# Tuning a minibinder against a DNA methyltransferase

The target is an adenine-specific, site-specific DNA methyltransferase from Flavobacteriales, possibly a single domain of it: MGSKARFAKDLLPIILKDRQPNQAYLEPFAGGMNMIDKVDGMRIANDQHQELMAMWQALIYEHWDPPQLVSEDAYKHIKYNQDEYPKHLVGYVGFNSFGGKWFAGYRRDKEGRRDYWGEHYRNITKQVPKLEGLQLSCKSYLDLGIPQNSIIYCDPPYASTTKYRDGFDHDQFWNWCRQQSKAGHQVFISEYNAPNDFKCIWEKGAKTTFSWHAENSDAKVSIERLFIL

The starting design is a 78-residue minibinder: MKFKLTPNERLYIFELAPAENGEPMFLVAIIHKDGDKYIFKAYEAYPDETELDDAVTEEGLDSEEDALDLLREYLRGY

Modelled complex:
Amino acid sequence: MGSKARFAKDLLPIILKDRQPNQAYLEPFAGGMNMIDKVDGMRIANDQHQELMAMWQALIYEHWDPPQLVSEDAYKHIKYNQDEYPKHLVGYVGFNSFGGKWFAGYRRDKEGRRDYWGEHYRNITKQVPKLEGLQLSCKSYLDLGIPQNSIIYCDPPYASTTKYRDGFDHDQFWNWCRQQSKAGHQVFISEYNAPNDFKCIWEKGAKTTFSWHAENSDAKVSIERLFIL
Amino acid sequence: MKFKLTPNERLYIFELAPAENGEPMFLVAIIHKDGDKYIFKAYEAYPDETELDDAVTEEGLDSEEDALDLLREYLRGY
Repeated sequence: MGSKARFAKDLLPIILKDRQPNQAYLEPFAGGMNMIDKVDGMRIANDQHQELMAMWQALIYEHWDPPQLVSEDAYKHIKYNQDEYPKHLVGYVGFNSFGGKWFAGYRRDKEGRRDYWGEHYRNITKQVPKLEGLQLSCKSYLDLGIPQNSIIYCDPPYASTTKYRDGFDHDQFWNWCRQQSKAGHQVFISEYNAPNDFKCIWEKGAKTTFSWHAENSDAKVSIERLFIL
Repeated sequence: MKFKLTPNERLYIFELAPAENGEPMFLVAIIHKDGDKYIFKAYEAYPDETELDDAVTEEGLDSEEDALDLLREYLRGY
């Protein structure tokens, strides 16, 4: 169960407050499905990541039983030889990495204290039944066909100040959100900051146990926010 | 948990959801100034871990704020 699941308890009552019967709920950047797996009725999950969406397709509709253990050697071999493996396996392995980031680092079970791969297996197999009937797509959010009068929840790639790590056009994304709002959709965005025409309607800081350095620092490193137009 | 930090290093510790077995877990990040660039290191740690040799490392960051943005990106995965 990821951190977004922890926020879902706070966010979903806000997002779904005025949801009408048969009103679609859509996530253009569904990722780990930790919000949409708690939503009833008509639901559409999109993500551009091909391996991720192949994994969800296999789990939900093909009843794929993923591996309960992936060794560090297997993880590394898959990471560097992705074309040799099924896309759904690559997706399963690549996102059980440090920080939930694509192949960011093997989660090692030091001294037998935490079964990271068993946890991944158990969590995802508990999650899959909650996704029954979910409409999946794998495309750019720009290419989505969106049902009239939808609720759209966006958890886009985090805006970063570093050029070499940020391949996402955030200005284009914010303009797309404005277009969807003008078209009659209810648009909600999880981000740290948004343009001035968006309103922050919820925020929560990450629990910081300790920050320590030569000078005093503010513990407000991360403040998750929900924005609306 | 013990860290030997130089003046050019900053340490950030965040409590994560407990492991399935109930053990507390932490995200530990070190932001290190290396000349005119910054290095980001991060790992998951138990409270009693003292040797952290499996850090995820990113180098050549242009500013401390870039490293903090990277920290924020990892935090959103938890």

The binder's first strand lies along a target strand around Thr209. Its loops face a basic stretch of the target between Arg107 and Arg114, its sheet covers target Phe98, and its helix meets target Lys101, Tyr158, Tyr192 and Val221.

All structures and effects here come from comparing computed predictions, and none is measured. Each mutant is made from, and judged against, the best design so far, called the incumbent.

## The first strand and the helix

The first mutant is Arg10Asn. The binder's arginine rests against target His213 and forms a salt bridge with Glu215. Computed binding stays about level. The shorter asparagine finds no lasting partner, which suggests those contacts add little.

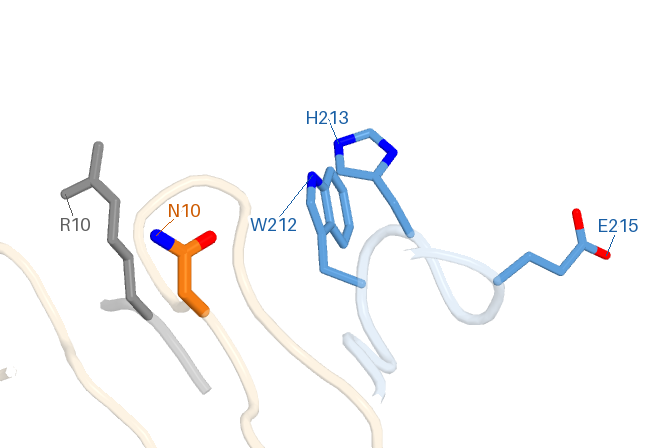
Arg10Asn near target Trp212, His213 and Glu215, with the old side chain gray, the new one orange and target residues blue. These views use one predicted model apiece and draw its polar contacts as dashes; the text follows the consensus of the predictions, so the two can differ.

Leu11Met and Asp69Leu come together. Leu11 only grazes target residues 210 to 212, while Asp69, in the helix, hydrogen-bonds to target Tyr158. The pair is predicted to bind about as well as the incumbent. Methionine remains peripheral, and the new leucine gives up the hydrogen bond but still touches the tyrosine, perhaps an even trade.

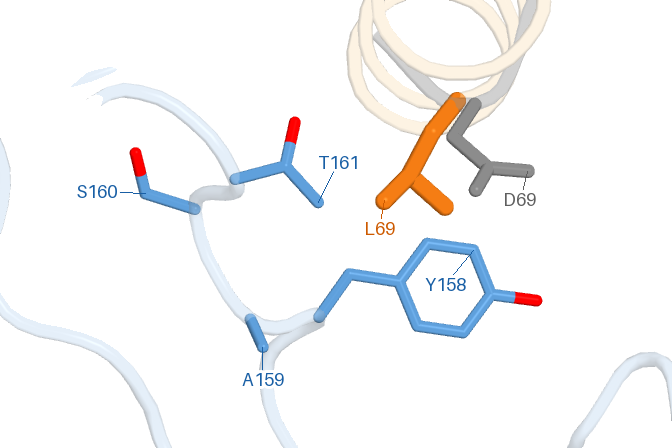
Asp69Leu beside target Tyr158 and Thr161.

Tyr74Glu and Arg76Val both alter the helix. Tyr74 lies against target Phe98 and Lys101, while Arg76 forms salt bridges with target Asp155 and Glu224 and contacts Tyr158 and Tyr192. Computed binding goes down. Glutamate pairs with Lys101 but leaves Phe98, and valine touches target Phe7, Ile223 and Glu224 without any charge pairing. Lost aromatic cover, lost salt bridges or both could be responsible.

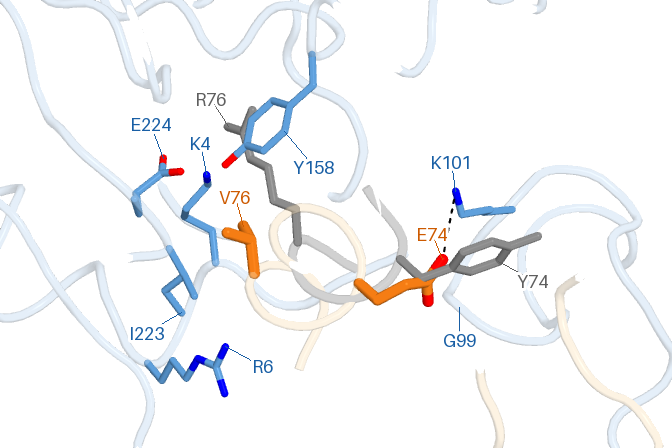
Tyr74Glu and Arg76Val among target residues including Lys101, Tyr158, Ile223 and Glu224.

Back on the first strand, Phe14Thr replaces a ring that leans on target Ala206, Thr208 and Val221. Computed binding goes up, and this mutant becomes the incumbent. Threonine hydrogen-bonds to Thr208, while binder Arg10 settles against target Phe210 and Trp212. A small, beta-branched residue suits a strand, and may let the two strands fit together more closely.

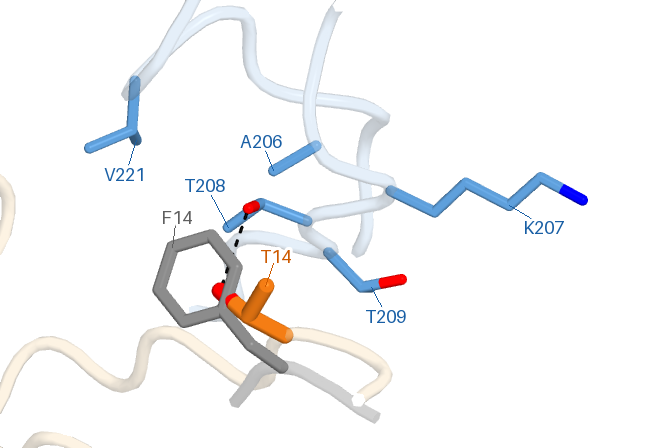
Phe14Thr with target Ala206, Thr208 and Val221.

Leu11Glu changes a residue that now touches target Ser211 and shares a backbone hydrogen bond with it. Predicted binding hardly moves. Glutamate loses the side contact but keeps the backbone bond, probably the more useful part.

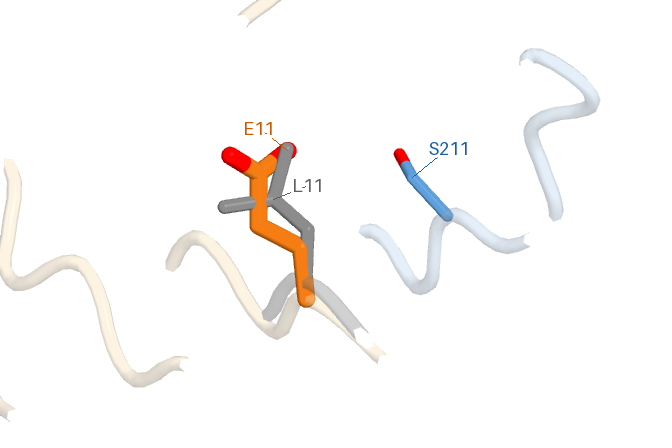
Leu11Glu opposite target Ser211.

## Around target Arg113, Tyr192 and Thr209

Glu23Asp shortens a loop residue that forms a salt bridge with target Arg113. Computed binding is essentially unchanged. Aspartate still reaches the arginine, so length appears unimportant here.

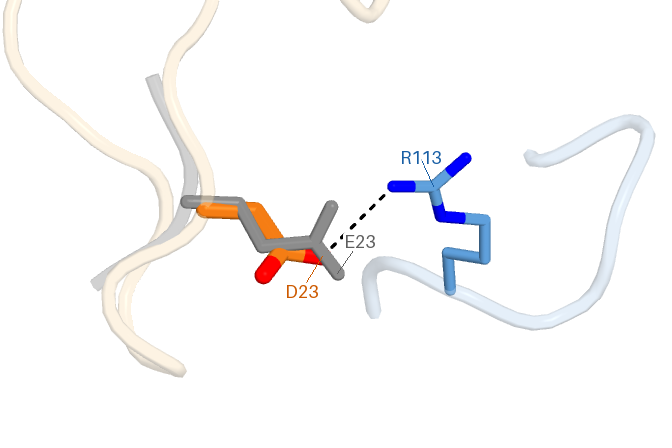
Glu23Asp next to target Arg113.

Arg72Tyr replaces a helix arginine that nestles among target Tyr158, Tyr192 and Val221 and hydrogen-bonds to the valine's backbone. This mutant is predicted to bind worse. The new ring keeps both target tyrosines and adds Ser222, but loses Val221. A backbone bond between binder Glu15 and target Lys207 also disappears, so the cost may lie partly away from the change.

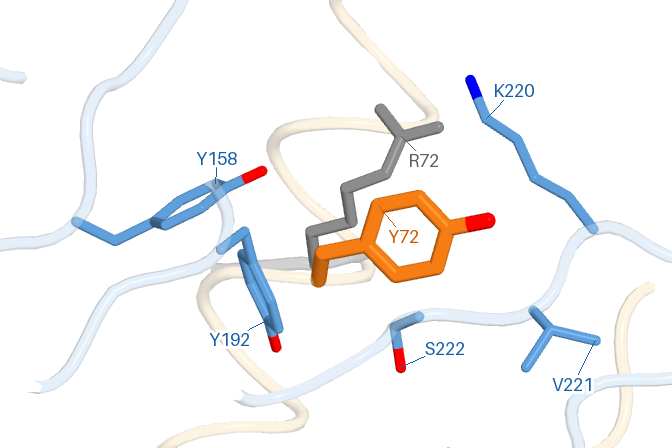
Arg72Tyr with target Tyr158, Tyr192, Val221 and Ser222.

Arg72Lys puts a different positive side chain among the same neighbors. Computed binding holds steady. Lysine keeps the packing but not the hydrogen bond to target Val221, which therefore looks dispensable.

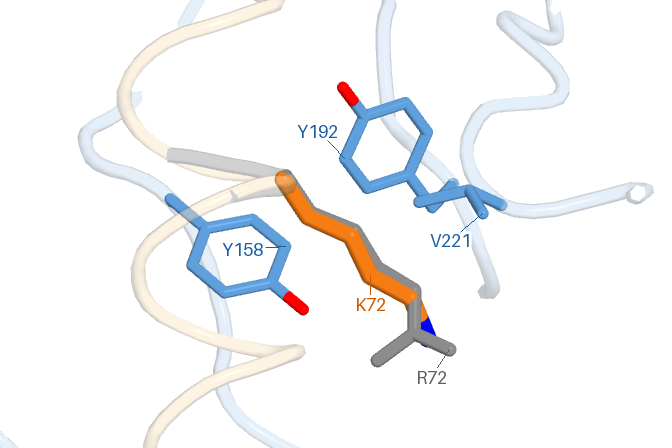
Arg72Lys among target Tyr158, Tyr192 and Val221.

Asn21Tyr changes a loop residue that hydrogen-bonds to the backbone of target Arg113. Computed binding goes down. Tyrosine loses that bond and merely brushes target Arg122. The compact amide probably pins the loop in a way the bulky ring cannot.

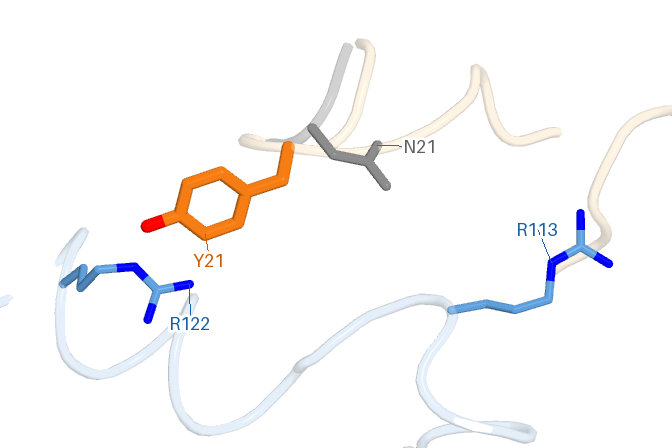
Asn21Tyr near target Arg113 and Arg122.

Ile13Phe enlarges a strand residue whose backbone pairs with target Thr209. The mutant is predicted to bind about equally well. The pairing survives and the ring adds contact with the threonine, again suggesting that the backbone matters most.

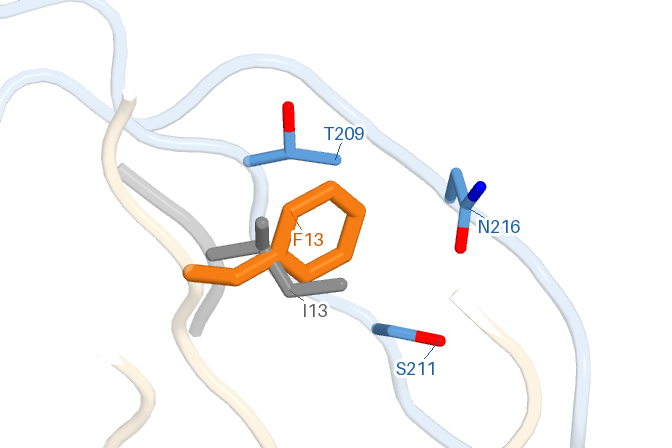
Ile13Phe with target Thr209, Ser211 and Asn216.

Glu23Ala removes the charge that pairs with target Arg113. Computed binding stays much the same. Alanine makes no stable contact, so this salt bridge seems optional, perhaps because binder Asp48 also pairs with that arginine.

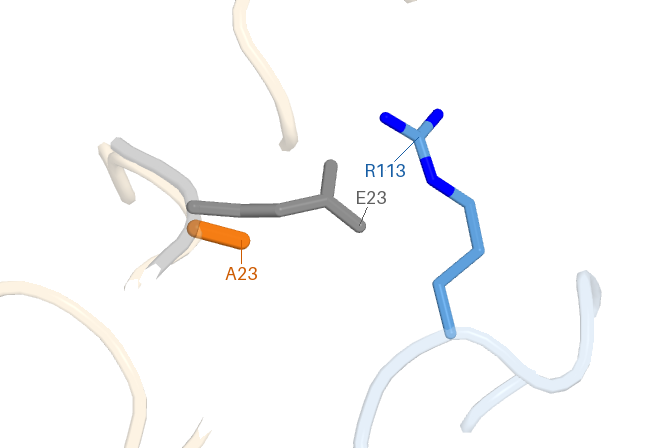
Glu23Ala beside target Arg113.

Arg72Phe returns to the arginine lying against target Tyr158, Tyr192 and Val221. Predicted binding is about level. Phenylalanine exchanges those contacts for one with target Ser222. Position 72 thus appears not to need a positive charge, and its own contacts do not explain why tyrosine fares worse.

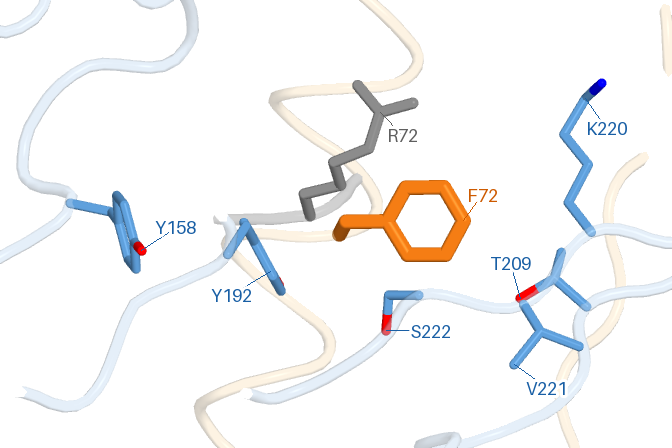
Arg72Phe with target Tyr158, Tyr192, Val221 and Ser222.

## The loops facing the target's arginines

Glu20Lys reverses a loop charge that sits near target Glu119 and forms a salt bridge with target Arg122. The mutant is predicted to bind worse. Lysine might be expected to pair with Glu119, but it only skims that residue and target Asn123. Losing the link to Arg122 while adding positive charge near a basic surface is the likely cost.

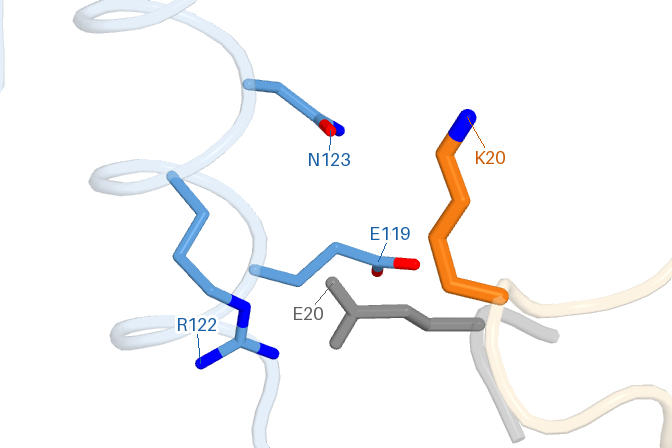
Glu20Lys near target Glu119, Arg122 and Asn123.

Tyr43Gln arrives with Tyr46Phe. Tyr43, on the third strand, has only glancing contact with target Phe98, while the loop residue Tyr46 lies against target Arg113 and hydrogen-bonds to the backbone there and at Arg114. Computed binding goes up, and both changes join the incumbent. Glutamine stays at the fringe, and phenylalanine keeps the Arg113 contact without the hydrogen bonds. The contacts do not explain the gain, and neither change can be credited alone.

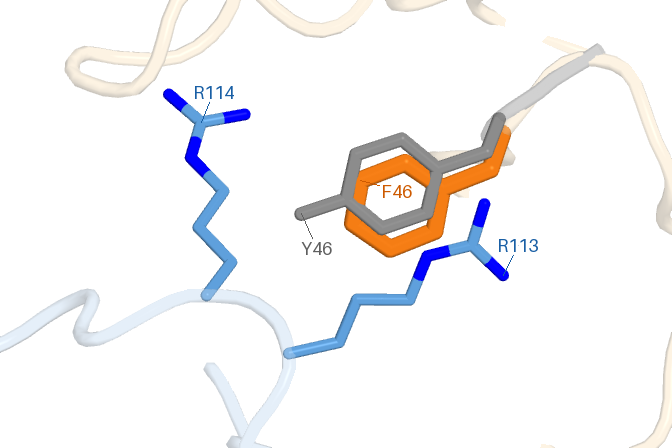
Tyr46Phe with target Arg113 and Arg114.

## The helix face and the strand edge

Leu71Pro and Leu75Phe both fall in the helix, where Leu71 contacts target Val221 and Leu75 lightly touches target Arg6, Tyr192 and Ser222. Computed binding goes down. Phenylalanine reaches target Arg6 and Ala206, but proline loses hold of the target. Lacking a backbone amide hydrogen, proline may distort the helix, although the larger ring could also contribute.

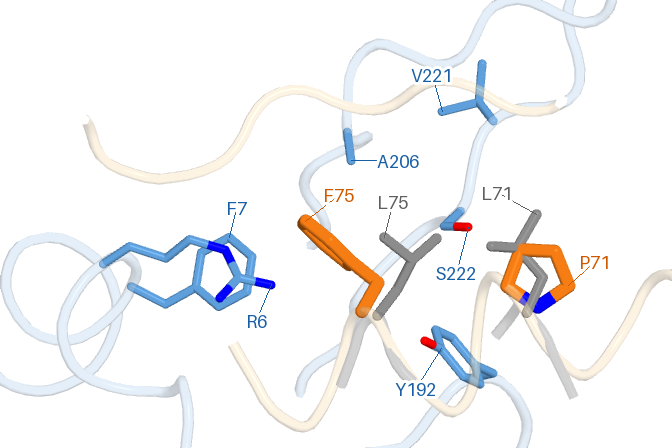
Leu71Pro and Leu75Phe near target Arg6, Tyr192, Ala206 and Val221.

Glu15Asp shortens a strand residue that lies against target Lys207 and pairs with its backbone. Computed binding barely shifts. Aspartate preserves both interactions, which probably explains the tolerance.

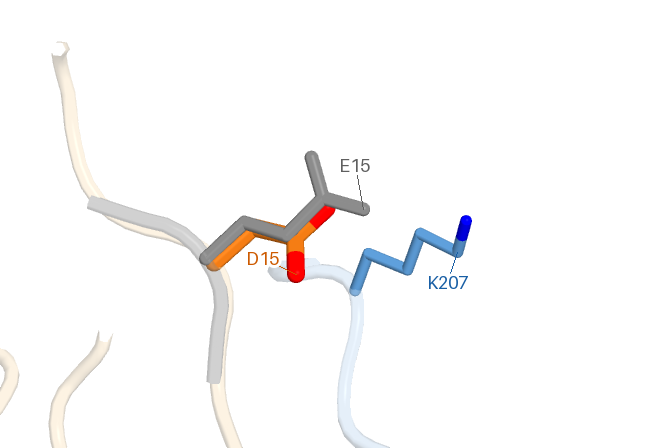
Glu15Asp beside target Lys207.

Glu73Phe replaces a helix glutamate that touches target Tyr158 and forms a salt bridge with target Lys101. This mutant is predicted to bind better and becomes the incumbent. The ring fits against Lys101, Tyr158 and now target Tyr164, while its backbone hydrogen-bonds to the lysine. Binder Glu58 also gains a salt bridge with target Lys163. The tyrosine rings and the lysine's hydrocarbon stem seem to reward aromatic packing more than charge pairing.

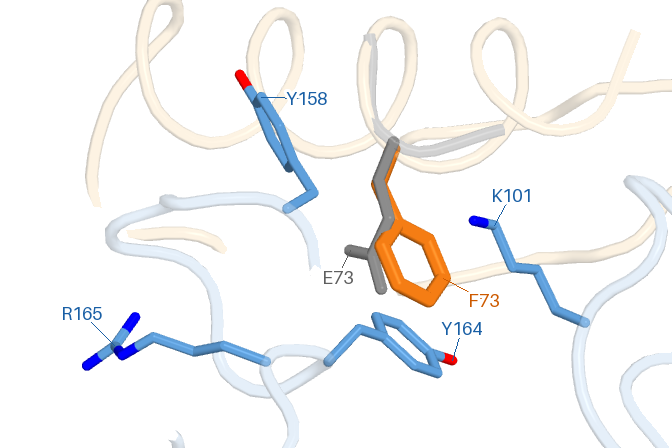
Glu73Phe among target Lys101, Tyr158, Tyr164 and Arg165.

Arg10Lys alters the strand residue resting on target Phe210 and Trp212. Computed binding is about the same, and the incumbent stays. Lysine touches both rings, so either long side chain appears to serve.

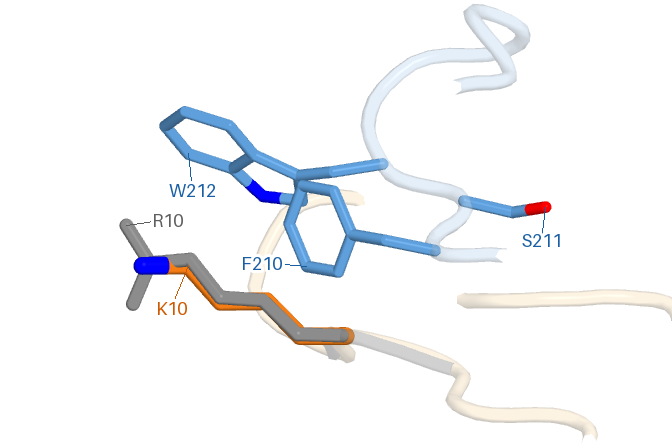
Arg10Lys with target Phe210, Ser211 and Trp212.

## The whole interface

The best design carries Phe14Thr, Tyr43Gln, Tyr46Phe and Glu73Phe. It is predicted to bind far better than the start, with a confidently modelled interface.

Its sequence is: MKFKLTPNERLYITELAPAENGEPMFLVAIIHKDGDKYIFKAQEAFPDETELDDAVTEEGLDSEEDALDLLRFYLRGY

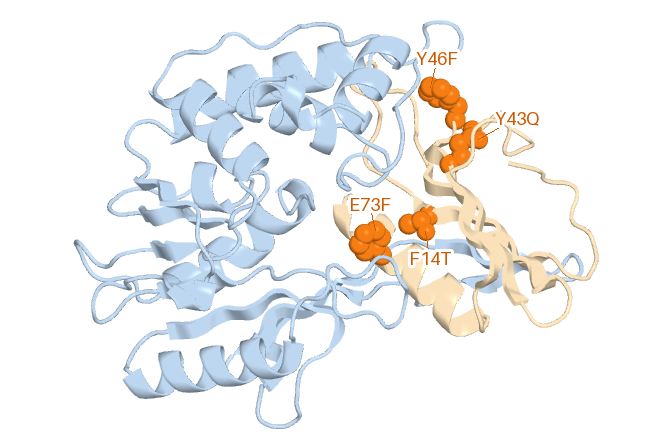
The final complex, with the target pale blue, the binder pale orange and side chains that differ from the start as orange spheres.

The predictions favor a binder strand that pairs with the backbone of target residues 207 to 211. Binder positions 11, 13 and 15 supply that pairing and tolerate the replacements tried, while position 14 does better with threonine, which can hydrogen-bond to target Thr208, than with phenylalanine.

On the helix, they favor an aromatic ring at position 73, against target Lys101, Tyr158 and Tyr164. They also favor keeping binder Tyr74 over target Phe98 and binder Arg76 beside target Asp155 and Glu224, although these were only changed together. In the loops, the preferred residues are an acid at position 20 for target Arg122 and a small amide at 21 for the Arg113 backbone. Phenylalanine at 46 is favored in combination with glutamine at 43.

The changes that the predictions warn against are lysine at 20, tyrosine at 21 or 72, glutamate at 74 with valine at 76, and proline at 71 with phenylalanine at 75. Salt bridges need judging individually: those at binder positions 10, 23 and 73 can go without a predicted penalty, whereas reversing the charge at 20 lowers computed binding.